Interviewer: The target is bacterial Mini-ribonuclease 3: MTQFDDHPLWQSSLNPADAPAVQSLSPVALAYLGDAVFELYVRCCYLFPPRRIGDFHRRVVAQVRAEQQAQILTTLLPQLTDPEKEWVRRGRNAATSTSRRANPELYQAASGLETLLGYLYLRDARRLDELLALIELPDAAPR

The starting design is a 63-residue minibinder: MSEYEEVERRYEDLQRKLARLERELARDTDDPEERRIIVAALRRVGGIYRDFYERAIREQRRR

Modelled complex:
């Protein structure tokens, strides 16, 4: 259970009739969902105690930026199953087409993480919760 | 600004991001089935945050 024991953060989000289609979703689409899922998690962790707007924003940005997401992926990688690693690989490869960035490896890794989180949000909310709980968030609200 | 007004503004910021992501998704995917599934999921993320926000505010008032 995450730091939200009394009110579990994650619920089943998928209509069971759509479950077969999830494996066919593009990594780009899943990454959009994973972006929202990760930011939701980070914002929930920093929501209390209330902070000045600049401090809250800096803390959230520090966790959701591509450099930090790449580091998070590195720490999570030993904990991933082979199917989960495959989703990460697909997400990384899909981001390659935007390689005009100064650090394409970091954006590819961030896209890989977001693709995986988006997938898990749709198919395995308990696994998503397990992985998110492994992420260290400095100065986040105690559980 | 009160502590609760600060929390409300953080809630509104995420809702604006979700709306932006929905628009960007519509631009970046041509598959209507894919778009339907992901948009529904994005809207559920917004609902989760609303529920968390409302419970957190209620619990703060009790303390």
């Amino acid at each position: 259970m995450t730091q939200f024991d009394d009110h579990p953060l994650w619920q089943s989000s998928l209509n069971p009739a759509d479950a077969p289609a999830v494996q066919s979703l593009s990594p780009v689409a899943l990454a959009y969902l994973g972006d929202a899922v990760f930011e939701l998690y980070v914002r929930c962790c920093y929501l209390f105690p209330p902070r000045r707007i600049g401090d809250f924003h800096r803390r959230v940005v520090a966790q959701v930026r591509a450099e930090q997401q790449a580091q998070i992926l590195t720490t999570l990688l030993p904990q991933l199953t082979d199917p989960e690693k495959e989703w990460v690989r697909r997400g990384r490869n899909a981001a390659t087409s935007t390689s005009r960035r100064a650090n394409p490896e970091l954006y590819q890794a961030a896209s890989g993480l977001e693709t995986l989180l988006g997938y898990l949000y749709l198919r395995d909310a308990r696994r998503l919760d397990e992985l998110l709980a492994l992420i260290e968030l400095p100065d986040a609200a105690p559980r | 600004m009160s502590e609760y007004e600060e929390v409300e503004r953080r809630y509104e910021d995420l809702q604006r991001k979700l709306a932006r992501l929905e628009r960007e998704l519509a631009r970046d995917t041509d598959d209507p089935e894919e778009r339907r599934i992901i948009v529904a999921a994005l809207r559920r993320v917004g609902g989760i945050y609303r529920d968390f926000y409302e419970r957190a505010i209620r619990e703060q008032r009790r303390r």

How does it sit?

Designer: Two helices lie against the target. On the second, binder Ile37, Ile38, Ala41, Val45, Ile48 and Phe52 follow a hydrophobic strip that includes target Leu25, Leu33, Leu40 and Tyr121. The first runs past target Pro50, Arg43 and Tyr32. All structures and outcomes here are computed predictions, untested by experiment.

Interviewer: The best design so far is our reference, beginning with this one. Does E3Y+L14D help or harm binding?

Designer: Neither, really, in the prediction. Binder Tyr3 keeps the glutamate's contact with target Pro50 and adds hydrogen bonds to the Tyr46 and Leu47 backbone. Binder Asp14 gains a salt bridge to target Arg43, but loses Leu40 and sits near the negative Glu39. Gains and losses may cancel, and neither edit is kept.

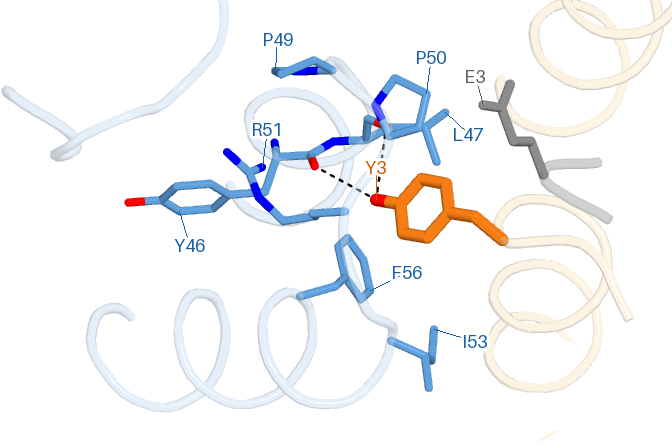
E3Y, with the old side chain gray, the new one orange and target residues blue, including Tyr46, Leu47 and Pro50. Each close-up shows one of several predicted models, with close polar atoms joined by dashes; a bond that most other predictions lack is treated as absent in the text.

Interviewer: Would you expect V45L to improve, impair or maintain binding?

Designer: It likely maintains it, so valine stays. Binder Leu45 still touches target Ala36, Leu40 and Tyr121, adding Val37 and a backbone hydrogen bond with Tyr121. There seems to be room for an extra carbon.

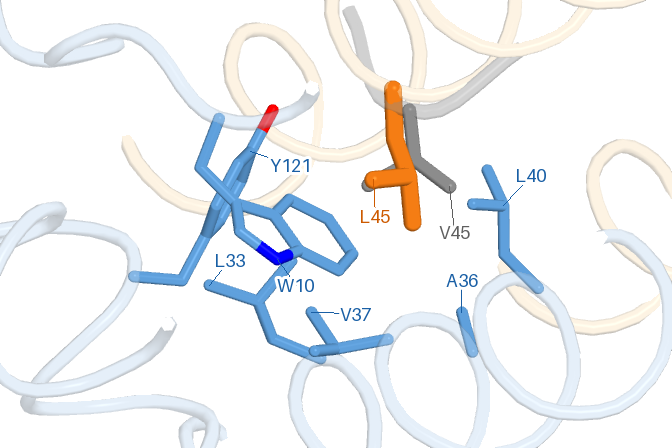
V45L among target Ala36, Val37, Leu40 and Tyr121.

Interviewer: Does E6G+I37K+E59S leave affinity intact?

Designer: No, predicted affinity drops sharply, and the variant cannot be placed reliably. Binder Glu6 and Glu59 hardly engaged the target, whereas Ile37 lay against target Asp18 and Leu25. That makes the lysine a suspect, though glycine can also destabilize a helix.

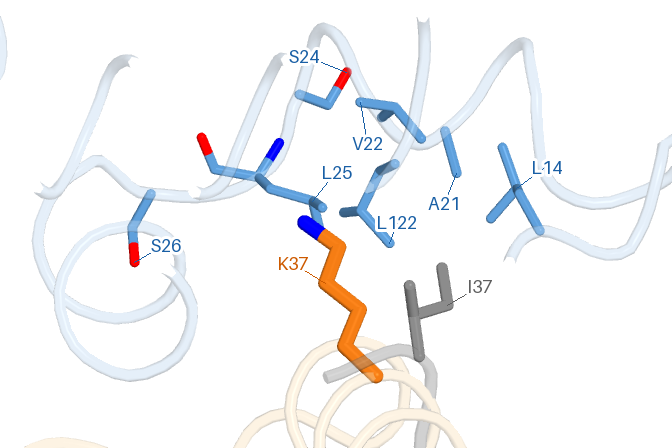
I37K laid onto the reference pose, near target Ala21, Leu25 and Leu122.

Interviewer: Does V45Y raise binding?

Designer: It doesn't; it lowers predicted binding. Binder Tyr45 keeps the valine's partners and hydrogen bonds to the backbone of target Val37, so the contacts alone don't explain the loss. Since leucine was tolerated, the ring may be too bulky or its hydroxyl costly to bury.

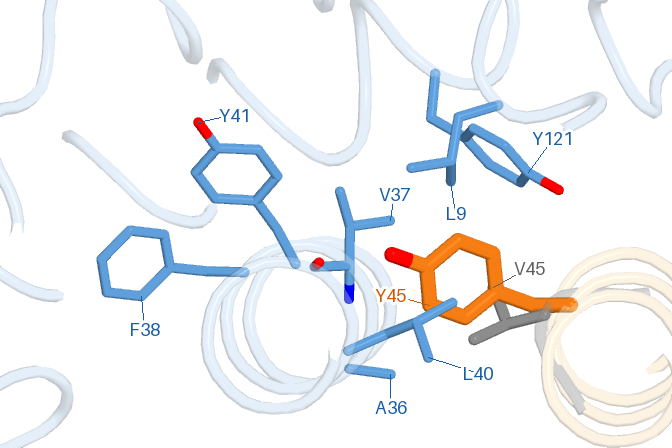
V45Y beside target Ala36, Val37, Leu40 and Tyr121.

Interviewer: In which direction does E33R+I37M+A56S push binding?

Designer: Nowhere; predicted binding stays put, as does the reference. Binder Arg33 removes a negative charge near target Asp18, binder Met37 keeps a hydrophobic contact with target Leu25, and binder Ser56 meets target Phe48 as alanine did. The packing seems largely preserved.

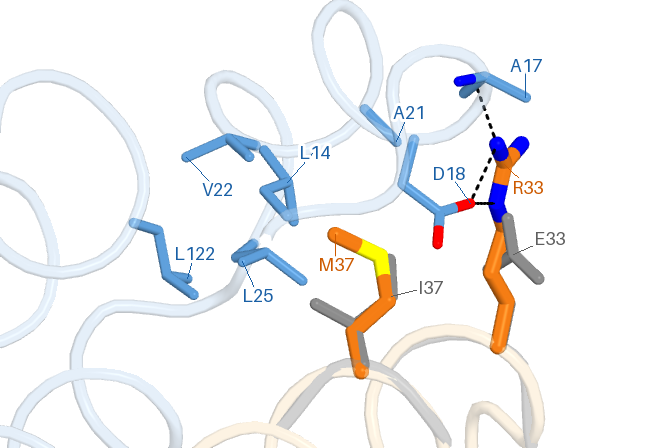
I37M and E33R near target Asp18, Ala21 and Leu25.

Interviewer: What's the verdict on E24I+A41L?

Designer: Unfavorable: much weaker predicted binding, with no trustworthy bound structure. Binder Glu24 rested on target Tyr32, and binder Ala41 against target Leu33 and Tyr121. Leucine may overfill the alanine's space, but the two edits aren't separated.

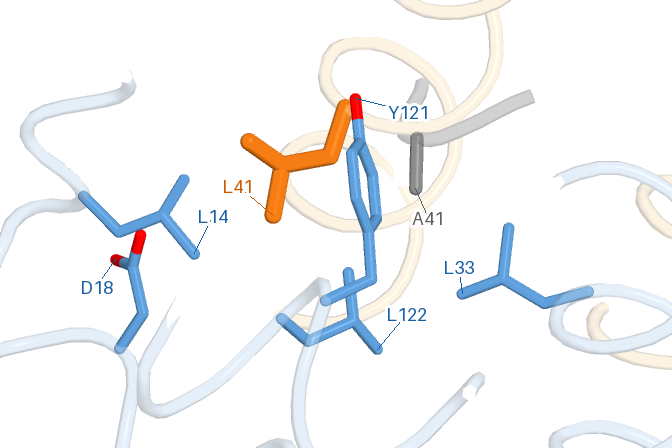
A41L with target Leu33, Tyr121 and Leu122.

Interviewer: Tell me plainly whether I37K alone helps or harms.

Designer: It harms predicted binding severely, and again no dependable pose emerges. A charged side chain probably cannot replace the isoleucine against target Leu25, even with Asp18 nearby. This edit would suffice to explain the drop with E6G+I37K+E59S.

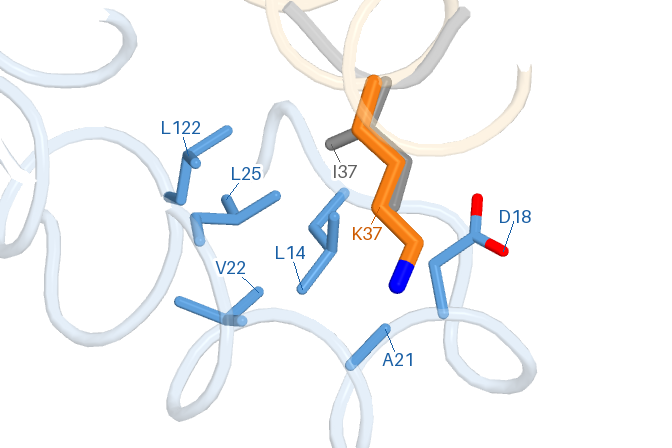
I37K laid onto the reference pose, beside target Asp18, Leu25 and Leu122.

Interviewer: What's your estimate for Q60L?

Designer: It likely improves binding, and this variant becomes the reference. Binder Gln60 lay against target Phe48, while leucine only grazes target Pro50, so the contacts offer little explanation. Leucine's preference for helices might contribute.

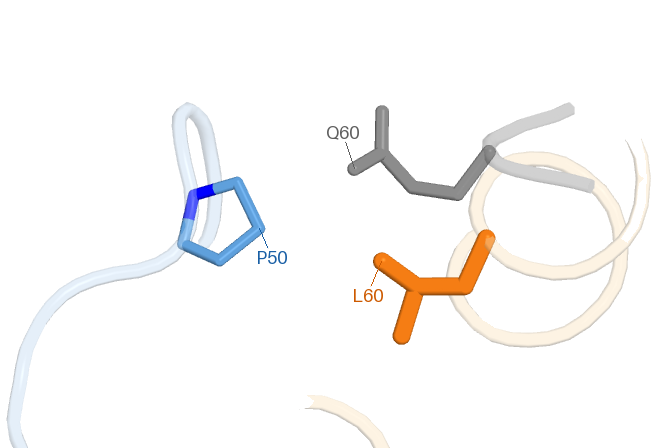
Q60L near target Pro50, with the old binder laid onto the new pose.

Interviewer: Is affinity intact after I38Y+V45W?

Designer: No, modelled affinity falls steeply, leaving the binder's placement uncertain. Binder Ile38 fitted against target Ala29 and Leu33, and binder Val45 against target Ala36, Leu40 and Tyr121. Large rings could crowd either site, and this variant can't tell us which.

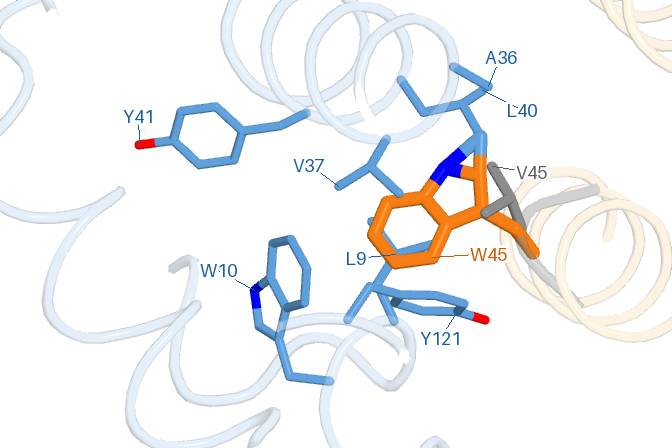
V45W among target Ala36, Val37, Leu40 and Tyr121.

Interviewer: Say whether F52H+E59R raises binding.

Designer: It doesn't; predicted binding is flat, and neither edit is kept. Binder His52 retains target Phe4 and Cys44 but loses Leu47, and binder residue 59 touches target Phe48 with either charge. A smaller, more polar ring appears adequate.

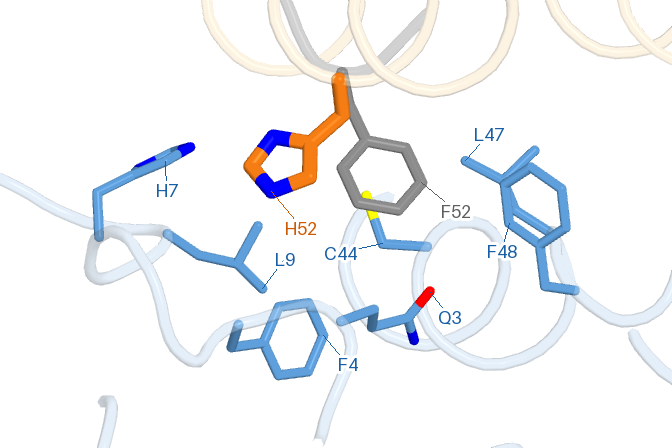
F52H near target Phe4, Cys44 and Leu47.

Interviewer: Which way does I38Y alone push binding?

Designer: Far downward, in the prediction. Binder Tyr38 still touches target Ala29 and Leu33 and now hydrogen bonds to the Ser26 backbone. However, binder Glu34 loses its hydrogen bonds to target Ser26 and its contact with Ala29. The ring seems to displace a useful neighbor.

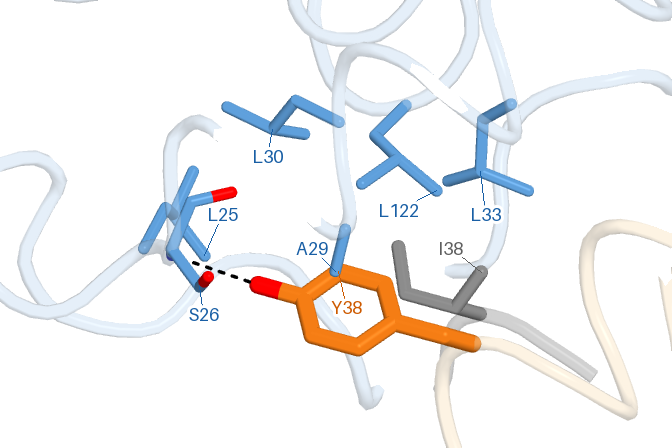
I38Y beside target Ser26, Ala29 and Leu33.

Interviewer: And the verdict on E6Q+L21F?

Designer: Unfavorable: weaker computed binding. Binder residue 6 touches target Arg52 either way. Binder Phe21 trades the leucine's contact with target Tyr32 for Asp35, which loses its salt bridge to binder Lys17. That points toward the phenylalanine without isolating it.

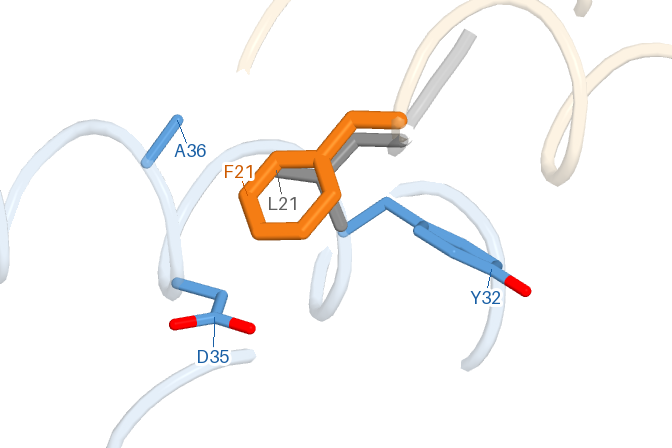
L21F with target Tyr32, Asp35 and Ala36.

Interviewer: Does L14F+D28V+R55E help or harm?

Designer: It helps predicted binding, and all three enter the reference. Binder Phe14 keeps target Leu40 and Arg43 and also reaches Glu39. Binder Val28 gives up the aspartate's hydrogen bond to target Tyr32, but nestles against that ring and the target's own Val28. Binder residue 55 shifts from target His7 to Phe48. Broader nonpolar contact is a plausible cause, though no single edit can take the credit.

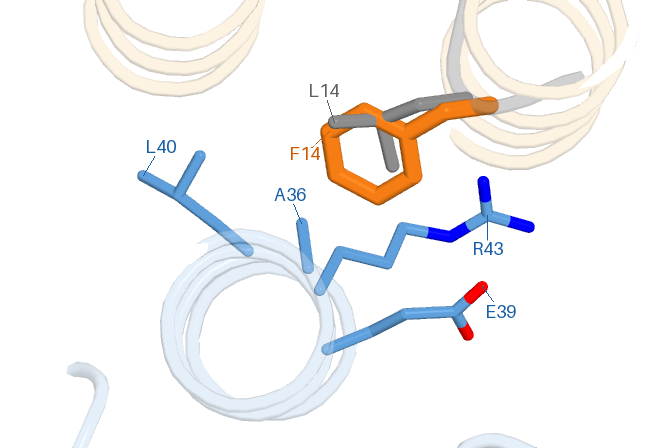
L14F against target Glu39, Leu40 and Arg43.

Interviewer: Should E34L improve, impair or maintain binding?

Designer: It likely impairs it. Binder Leu34 touches target Ala21, Ser24 and Leu25, but cannot replace the glutamate's hydrogen bonds to the Ser26 side chain and backbone. As with I38Y, that target loop seems to need its polar partner.

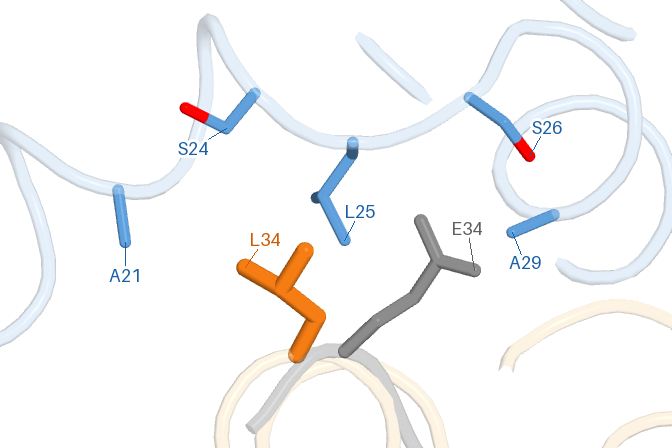
E34L near target Ala21, Ser24, Leu25 and Ser26.

Interviewer: Does R36K leave affinity intact?

Designer: Yes, predicted affinity is intact, and the reference stands. Binder Arg36 formed a salt bridge with target Asp18, while lysine finds no lasting partner. That bridge may be worth little, as is common where water competes.

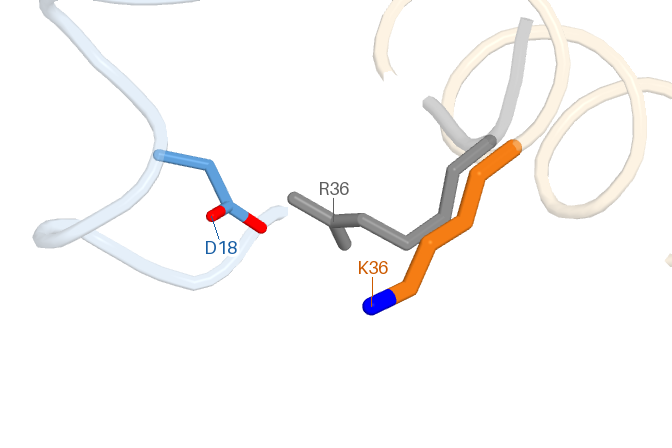
R36K near target Asp18.

Interviewer: Does R10E+E55R raise binding?

Designer: It does in the prediction, and both edits are carried forward. Binder Arg10 sat by the positive target residues Arg43 and Arg51. Glutamate gives up Arg51 but forms a salt bridge with target Arg43 and a hydrogen bond with His57. Restored binder Arg55 keeps target Phe48 and hydrogen bonds to the Gln3 backbone. Better charge matching is a likely reason, but either edit could contribute.

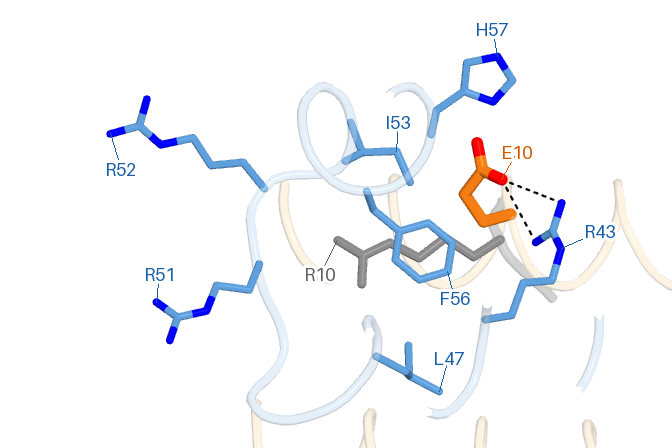
R10E among target Arg43, Ile53, Phe56 and His57.

Interviewer: Where does R36N push binding?

Designer: Nowhere much, as modelled, so it isn't kept. Binder Asn36 loses the bridge to target Asp18, again suggesting it is dispensable. The hydrogen bond from binder Glu10 to target His57 also disappears without evident cost.

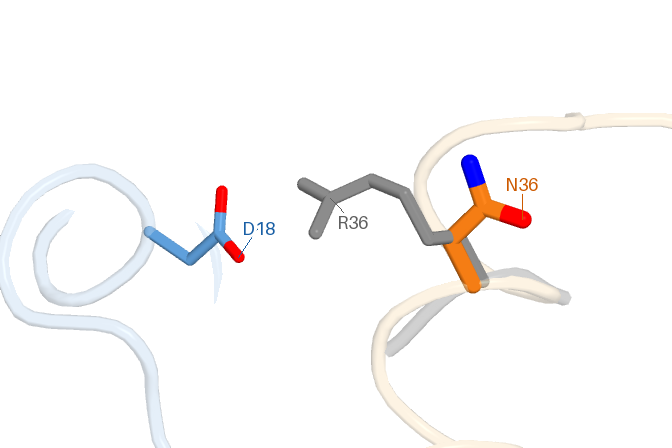
R36N near target Asp18.

Interviewer: Which design ranks best overall?

Designer: The one carrying R10E+L14F+D28V+Q60L, with a confidently modelled interface and far better predicted binding than the start: MSEYEEVEREYEDFQRKLARLERELARVTDDPEERRIIVAALRRVGGIYRDFYERAIRELRRR

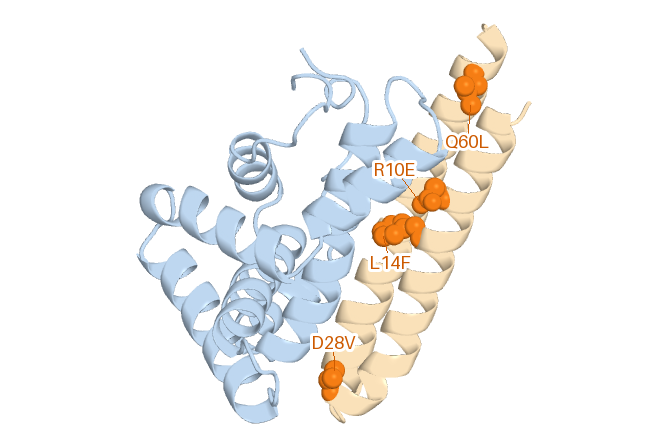
The whole final complex, with the target pale blue, the binder pale orange and the side chains that differ from the start as orange spheres.

Interviewer: So what does this target want from a binder?

Designer: The predictions favor moderately sized hydrophobic side chains along the binder's second helix: isoleucine or perhaps methionine at 37, isoleucine at 38, and valine or leucine at 45, with Glu34 free to hydrogen bond to target Ser26. Leucine is favored at binder position 60, for unclear reasons. From grouped edits, they tentatively favor binder Glu10 facing target Arg43, nonpolar Phe14 and Val28 on the first helix, and keeping Leu21 and the small Ala41. Binder position 36 is forgiving. They argue against lysine at 37, tyrosine at 38 or 45, and leucine at 34.